Covering a greasy surface without stranding the charges around it was the chemical problem at this site, where helices, strands and loops mix aromatic and aliphatic side chains with arginines and acidic residues. The target was a DUF1795 domain-containing protein from Rufibacter, possibly a single domain of it, and the binder was a 125-residue nanobody.

Target sequence: MNRTYLIALLVPFLFAFAPPKLKKVTVAKNVALSIPQNFEVMPDDGIAREYPAARKPLGIYTSPDGQIDISVNQRESTFPANDLDMLLPFYKASIQRMFTEVQFLKEEKQKINGRDFLVYEFVSTVRDERSTRSLAPVRKYTLIQYTFLKGQMVIFSFNAPAQLQNQWQETARAVMATASVK

Starting nanobody: QVQLVESGGGSVQAGGSLRLSCAASGQTSNLAVMGWFRQAPGKEREGVAALDPLGGSTYYADSVKGRFTVSLDNAKNTVYLQMNSLKPEDTALYYCAAVQSRSPTYSLDDFLDYWGQGTQVTVSA

This is the structural model for those sequences.
């Protein structure tokens, strides 16, 4: 007279890295995101060295050790704001051609805070085949997302060395989930 | 640094065919995607067809699948749009568009987009 009920097993607790505390930054009147509290605005002289003046980002933030970058840019675009399905292969192909190799982890349309984004997450490799003194290939982890306004494109990018992907991947996804374009 | 020139537009009766061409000139080595958009009177511009010149992948709007074919002649840097079984609803100004990727930089937001002047397609009932 003993009824044995199989109780659903407790889902194994995965060891998740605690995400860092994030702080909100207002990048422009209509553009914001949350970044790790210890990230700093990149100094002007660093910006000048790394970006052509015509391509200066709207905001760029870096980890204290300088290895992780978060950038926000806004630029003109004449592509239709509501035609993201057509644009998904456009920007995938564009990313693939920027590097020697690209391994995509994510390529999708995603709604973030009420706005549709094209989202790409990937590991890239750049090899310099022109020099007999070539260094080891440069490998990076990137999470980048694009959204479109009438006449404008807003771009959010998180970049890390590929060897730091496991350490930063959850943080990158958390940062990008806070992106706001109004 | 890239110029796009469309040709091949014109007037046809419903059920007819037209072939549009888009010739790319200038520094075309980094073109990532070429495609066709259209804008009908009183409507927003919409995507029609696109292709990746390197990988050969193609993409079509649902409204034109099975009727339109995009193709590429790499030797001429020319993309084509073959339009069959044309309907009055296909009447629009057709634009060629391209996206050029820059070399790797610290920022992946450095794309260049190019548009042609457009070529008119008119389909009468």
């Amino acid at each position: 007279m003993n009824r044995t009920y199989l109780i659903a097993l407790l889902v194994p607790f995965l060891f998740a890295f605690a995400p860092p505390k994030l702080k909100k930054v207002t990048v422009a009147k209509n553009v914001a995101l949350s970044i790790p509290q210890n990230f700093e605005v990149m100094p002007d002289d660093g910006i000048a060295r790394e970006y052509p003046a015509a391509r200066k980002p709207l905001g760029i933030y870096t980890s204290p050790d300088g290895q992780i970058d978060i950038s926000v840019n806004q630029r003109e675009s004449t592509f239709p704001a509501n035609d993201l399905d057509m644009l998904l292969p456009f920007y995938k192909a564009s990313i693939q051609r920027m590097f020697t190799e690209v391994q995509f982890l994510k390529e999708e349309k995603q709604k973030i805070n009420g706005r549709d984004f094209l989202v790409y997450e990937f590991v890239s490799t750049v090899r310099d085949e022109r020099s007999t003194r070539s260094l080891a290939p440069v490998r990076k982890y990137t999470l980048i997302q694009y959204t479109f306004l009438k006449g404008q494109m807003v771009i959010f990018s998180f970049n890390a060395p590929a060897q730091l992907q496991n350490q930063w991947q959850e943080t990158a996804r958390a940062v990008m989930a806070t992106a706001s374009v109004k | 640094q890239v110029q796009l020139v469309e040709s091949g537009g014109g007037s046809v009766q419903a059920g007819g065919s037209l072939r549009l061409s888009c010739a790319a000139s200038g520094q075309t080595s980094n073109l990532a995607v070429m495609g066709w958009f259209r804008q009908a009177p009183g409507k927003e511009r919409e995507g029609v067809a696109a292709l990746d010149p390197l990988g050969g992948s193609t993409y079509y709007a649902d409204s034109v699948k099975g009727r339109f074919t995009v193709s590429l002649d790499n030797a001429k840097n020319t993309v084509y749009l073959q339009m069959n079984s044309l309907k009055p609803e296909d009447t629009a100004l057709y634009y060629c568009a391209a996206v050029q990727s820059r070399s790797p930089t610290y920022s992946l937001d450095d794309f260049l987009d190019y548009w042609g002047q457009g070529t008119q397609v008119t389909v009468s009932a």

Both the structures and the effects on binding were computed, not measured. Residues are numbered sequentially along each chain, without an antibody numbering scheme. All mutations were in the binder, and each variant was built on and compared with the best design so far.

## Variant 1: L108F+L112Y

With L108F+L112Y, predicted binding fell sharply. In CDR3, Leu108 had nestled among the target's Met98, Phe99, Phe122, Thr142 and Ile144, while Leu112 only grazed target Arg75. The variant could not be placed reliably on the target. Crowding by the larger rings was plausible, but neither mutation could be singled out, and both were dropped.

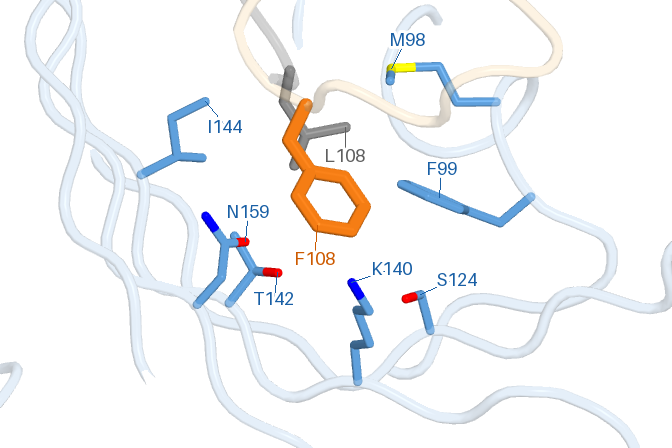
L108F near target Met98, Phe99, Thr142 and Ile144, with the old side chain gray, the new one orange and target residues blue. Dashes in these pictures mark polar contacts in a single prediction; the text follows the consensus of the predictions, so the two can differ.

## Variant 2: V33A+L54D

The prediction for V33A+L54D was much stronger binding. In CDR2, Leu54 had rested against target Arg97, and Asp54 formed a salt bridge with it. In CDR1, Ala33 kept the valine's contact with target Phe90 but lost Ala93. Charge pairing may have helped, though its share could not be separated from that of the smaller residue at 33. Both were carried forward.

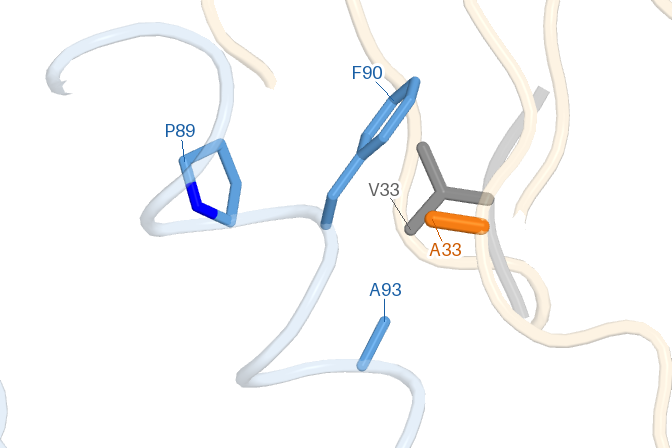
V33A beside target Pro89, Phe90 and Ala93.

## Variant 3: A32E+D109Y

What A32E+D109Y did to modelled binding was to raise it. In CDR1, Glu32 kept the alanine's contact with target Ser94 and also reached Met98. In CDR3, Tyr109 gave up the aspartate's hydrogen bond to target Asn73, but still lay against Asn73 and Ile155 and added Tyr51. Either longer side chain could have helped by covering more surface. The pair was kept, and this became the best design so far.

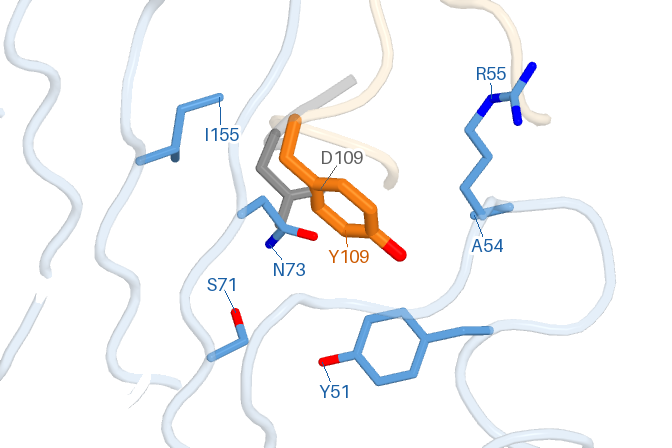
D109Y among target Tyr51, Arg55, Asn73 and Ile155.

## Variant 4: F111V

With F111V, predicted binding dropped steeply. The CDR3 ring of Phe111 had packed against target Arg75, Tyr91 and Met98, whereas valine retained only the backbone hydrogen bond to Arg75. The short side chain probably left a hollow in the interface, and Phe111 stayed.

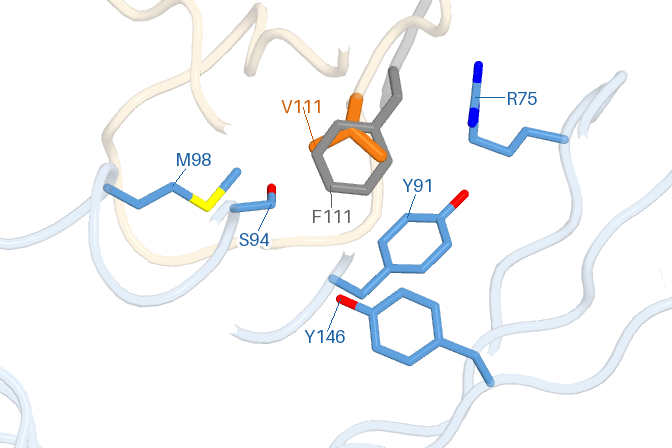
F111V with target Arg75, Tyr91, Met98 and Tyr146.

## Variant 5: L31I+L108P

L31I+L108P was expected to weaken binding greatly. In CDR1, Leu31 had only brushed target Arg97, and isoleucine made no lasting contact. Pro108 still touched target Met98 and Phe99, but lost Ile95, Phe122, Ile144 and the backbone hydrogen bond to Tyr146. The larger loss of contacts pointed to position 108, although this pair alone could not establish that. Neither mutation was kept.

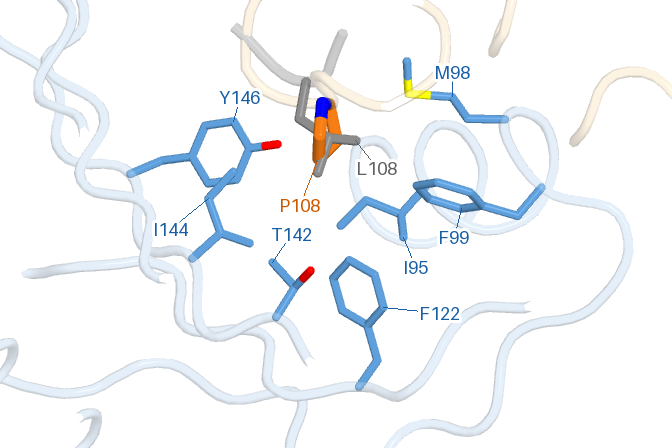
L108P among target Ile95, Met98, Phe99, Phe122, Ile144 and Tyr146.

## Variant 6: Y106I

The effect of Y106I on computed binding was a decrease. Tyr106 in CDR3 had leaned on target Phe99, while isoleucine found no stable partner. The long aromatic side chain apparently offered a reach that the shorter, branched one lacked, so tyrosine was retained.

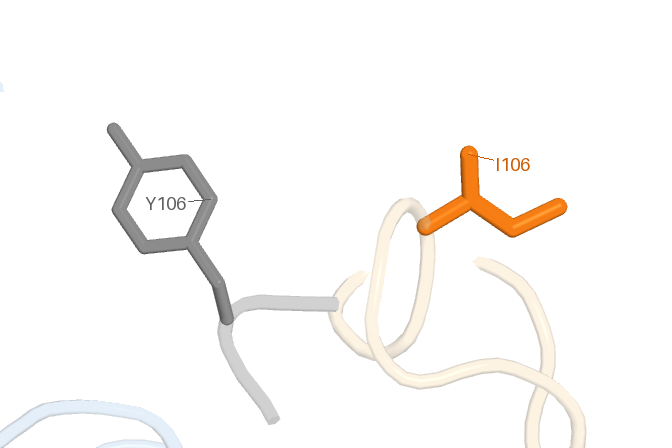
Y106I, with the old binder laid onto the new pose and no target residue close enough to be drawn.

## Variant 7: S107H+D113I

With S107H+D113I, predicted binding went far down. In CDR3, Ser107 had scarcely met target Met98, but Asp113 had hydrogen-bonded to both the side chain and backbone of target Thr78 and touched Phe79. No dependable pose emerged. Isoleucine cannot make those side-chain hydrogen bonds, which made it the likelier cause. Both mutations were discarded.

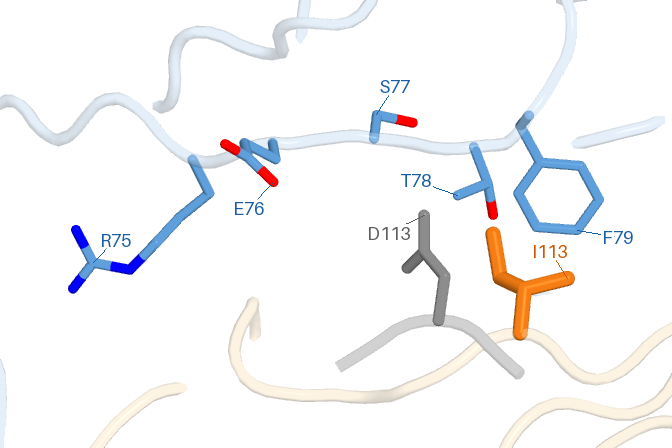
D113I beside target Arg75, Ser77, Thr78 and Phe79.

## Variant 8: D54R+S107H

The prediction for D54R+S107H was much weaker binding. In the best design so far, Asp54 no longer held a steady contact. Arg54 lay against target Arg97 and hydrogen-bonded to the backbone of Phe99 and Thr100, while His107 hydrogen-bonded to target Glu50. These gains did not explain the decline, though placing a positive charge beside Arg97 may have been costly. The pair was not kept.

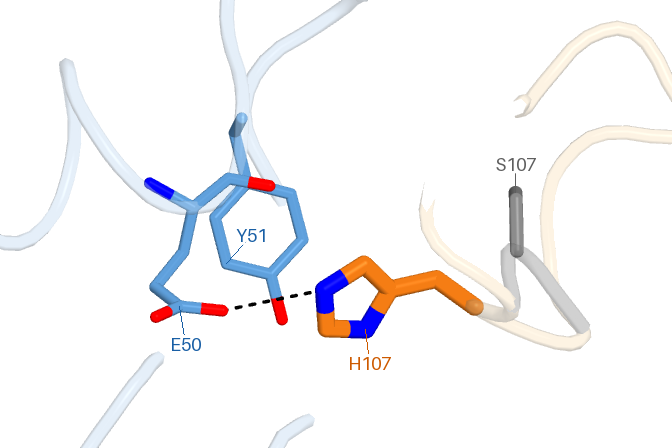
S107H next to target Glu50 and Tyr51.

## Variant 9: Y59W

What Y59W did to modelled binding was to lower it. In CDR2, tryptophan touched the same target residues as tyrosine: Asp85, Met86 and Pro89. Elsewhere, binder Pro53 lost target Ala93 and Gln96, and Glu32 traded target Met98 for a salt bridge with Arg97. The bulkier ring may have shifted the binder, but the contacts gave no clear cause. Tyr59 stayed.

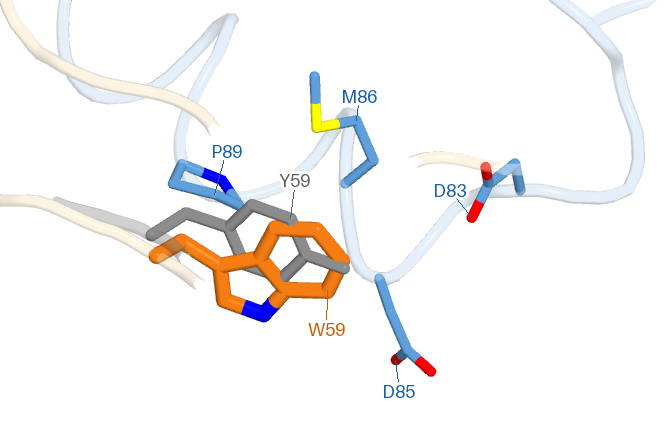
Y59W against target Asp85, Met86 and Pro89.

## Variant 10: V99I+S107H

With V99I+S107H, predicted binding stayed about the same. In CDR3, Ile99 kept target Phe79 and Phe90 and added Tyr91, and His107 settled against target Tyr51. Meanwhile, binder Pro53 lost target Ala93 and Gln96, and Phe111 lost target Met98, so gains and losses may have cancelled. Histidine at 107 appeared tolerable, at least with this partner. The best design so far was unchanged.

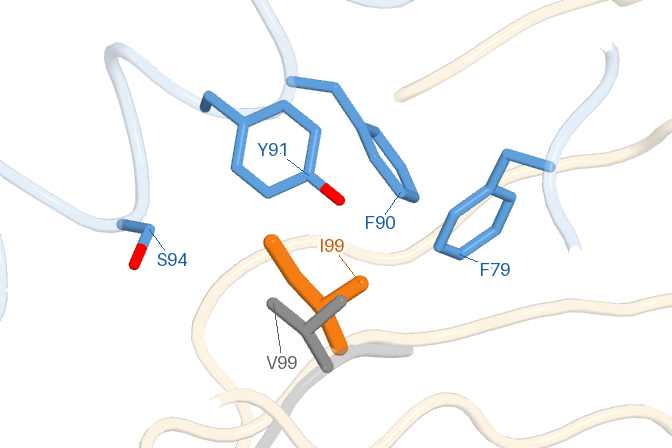
V99I near target Phe79, Phe90 and Tyr91.

## Variant 11: L108P

L108P alone was expected to weaken binding severely. Proline merely skimmed target Met98, where leucine had filled the pocket of Ile95, Met98, Phe99, Phe122 and Ile144. Proline also lacks a backbone NH and restricts loop shape, either of which could account for the lost hydrogen bond to target Tyr146. This mutation was thus damaging even without L31I, and Leu108 remained.

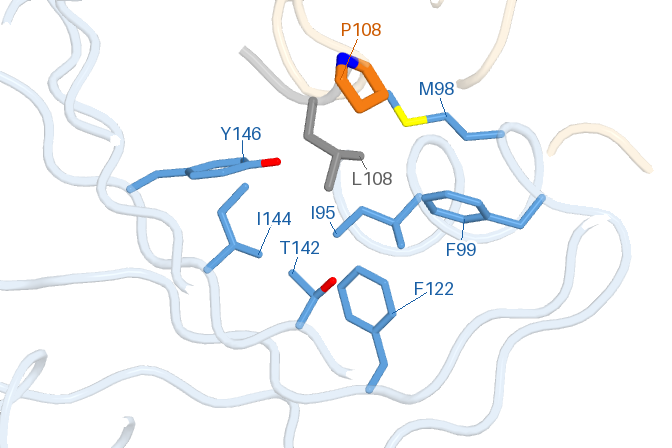
L108P with target Ile95, Met98, Phe99, Phe122, Ile144 and Tyr146.

## Variant 12: D54R+S101V

The effect of D54R+S101V on computed binding was a large decrease. Neither Asp54 nor the CDR3 residue Ser101 had been in steady contact with the target, yet the variant had no trustworthy pose. Lost contacts therefore offered no explanation. Charge repulsion or an altered CDR3 shape were possibilities, and both mutations were dropped.

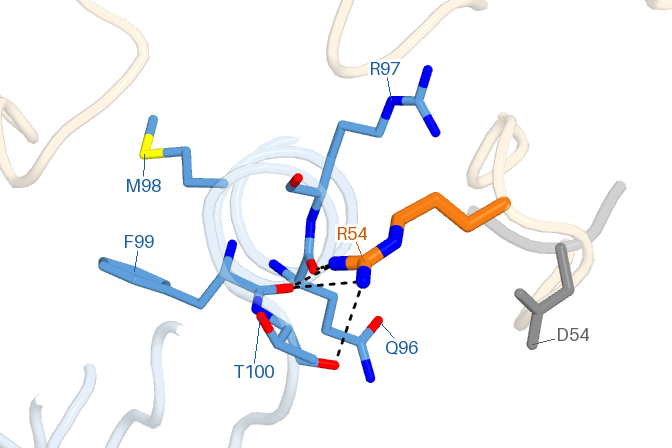
D54R near target Gln96, Arg97, Phe99 and Thr100.

## Variant 13: S107Q+Y109D

With S107Q+Y109D, predicted binding fell a long way. The restored Asp109 hydrogen-bonded to target Asn73 and, through its backbone, to Arg75, but lost Tyr51, which Gln107 now touched. Together with variant 3, this suggested that an aromatic ring suited position 109 better than a partly buried charge, although neither comparison isolated it. Ser107 and Tyr109 stayed.

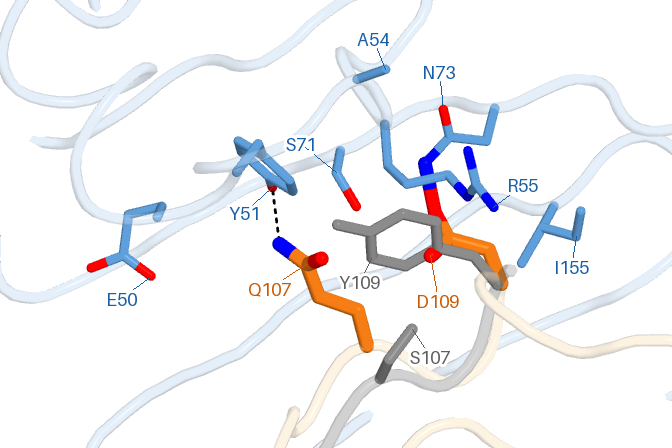
Y109D and S107Q with target Glu50, Tyr51, Asn73 and Ile155.

## Variant 14: D54R

The prediction for D54R alone was weaker binding. Arginine lay against target Arg97, while binder Pro53 lost target Ala93 and Gln96, and Phe111 lost target Met98. Like-charge repulsion fitted all the Arg54 variants, though the steeper falls in variants 8 and 12 suggested that the accompanying mutations mattered too. Asp54 was retained.

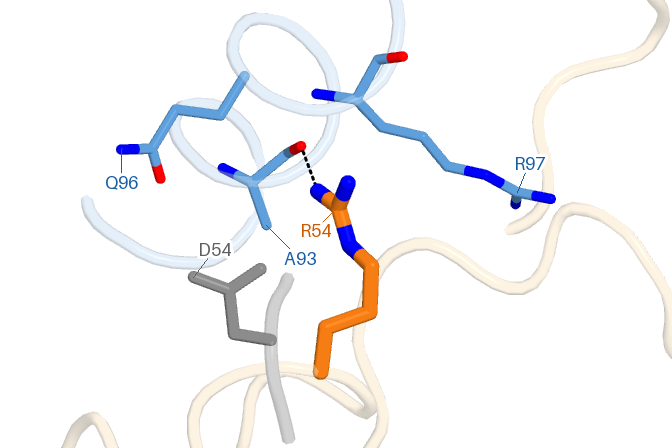
D54R beside target Ala93, Gln96 and Arg97.

## Variant 15: Y59F+D113M

What Y59F+D113M did to modelled binding was to reduce it drastically. The pair removed the hydroxyl of Tyr59, which had lain on target Asp85, Met86 and Pro89, and the carboxylate that had hydrogen-bonded to target Thr78. As in variant 7, a nonpolar residue at 113 coincided with an unresolved pose. That implicated Asp113 without clearing Y59F, and neither mutation was kept.

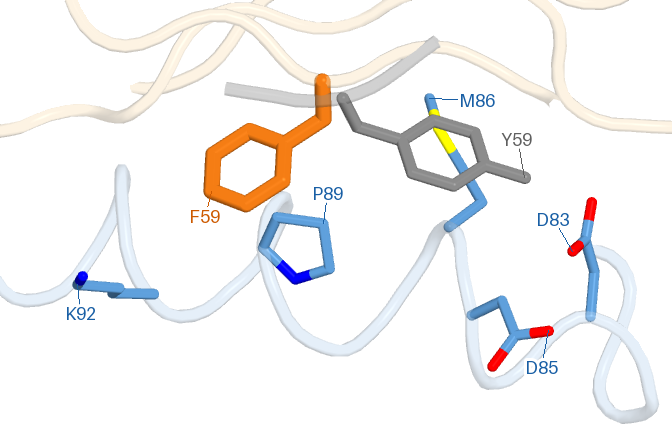
Y59F near target Asp85, Met86 and Pro89, with the variant laid onto the earlier design's pose.

## Variant 16: E32M

With E32M, predicted binding went up. Methionine kept the glutamate's contacts with target Ser94 and Met98 and added Arg97. Elsewhere, binder Thr58 met target Pro89, and Tyr106 packed against target Glu50 and hydrogen-bonded to its backbone. A flexible, uncharged chain probably suited this stretch of helix because it could cover it without burying a carboxylate. The mutation was carried forward.

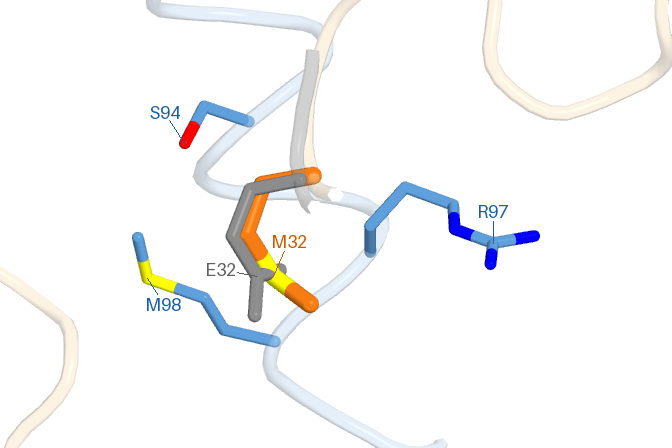
E32M against target Ser94, Arg97 and Met98.

## What this target wants from a binder

The best design overall carried A32M+V33A+L54D+D109Y. It had a confidently modelled interface and was predicted to bind far better than the starting nanobody.

Final nanobody: QVQLVESGGGSVQAGGSLRLSCAASGQTSNLMAMGWFRQAPGKEREGVAALDPDGGSTYYADSVKGRFTVSLDNAKNTVYLQMNSLKPEDTALYYCAAVQSRSPTYSLYDFLDYWGQGTQVTVSA

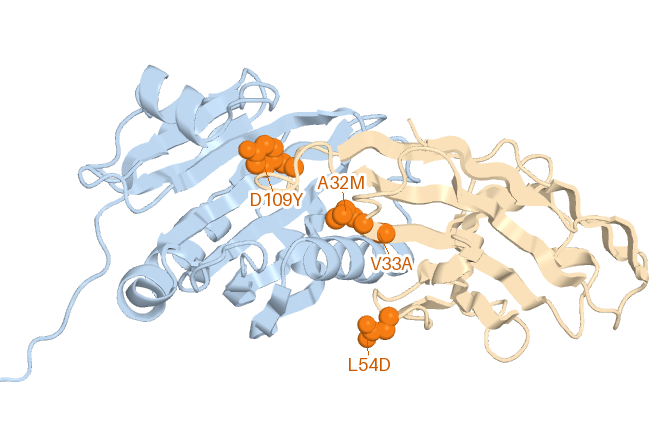
The whole final complex, with the target pale blue, the binder pale orange and side chains that differ from the start shown as orange spheres.

The predictions favored a hydrophobic and aromatic CDR3, with leucine at 108 in the target pocket around Met98, Phe99, Phe122 and Ile144, phenylalanine at 111 against target Arg75, Tyr91 and Met98, and tyrosine at 106. Tyrosine at 109, beside target Tyr51, and aspartate at 113, bonded to target Thr78, were also favored, though only on evidence from paired mutations. Framework Phe37 and Trp115 helped cover target Phe79 but were never varied.

Along the target helix containing Arg97, the predictions preferred methionine to glutamate at binder position 32 and supported Ala33 and Asp54 as a pair, even though the Asp54 salt bridge did not persist. They disfavored proline at 108, smaller branched side chains at 106 and 111, arginine at 54, tryptophan at 59 and, less certainly, nonpolar residues at 113.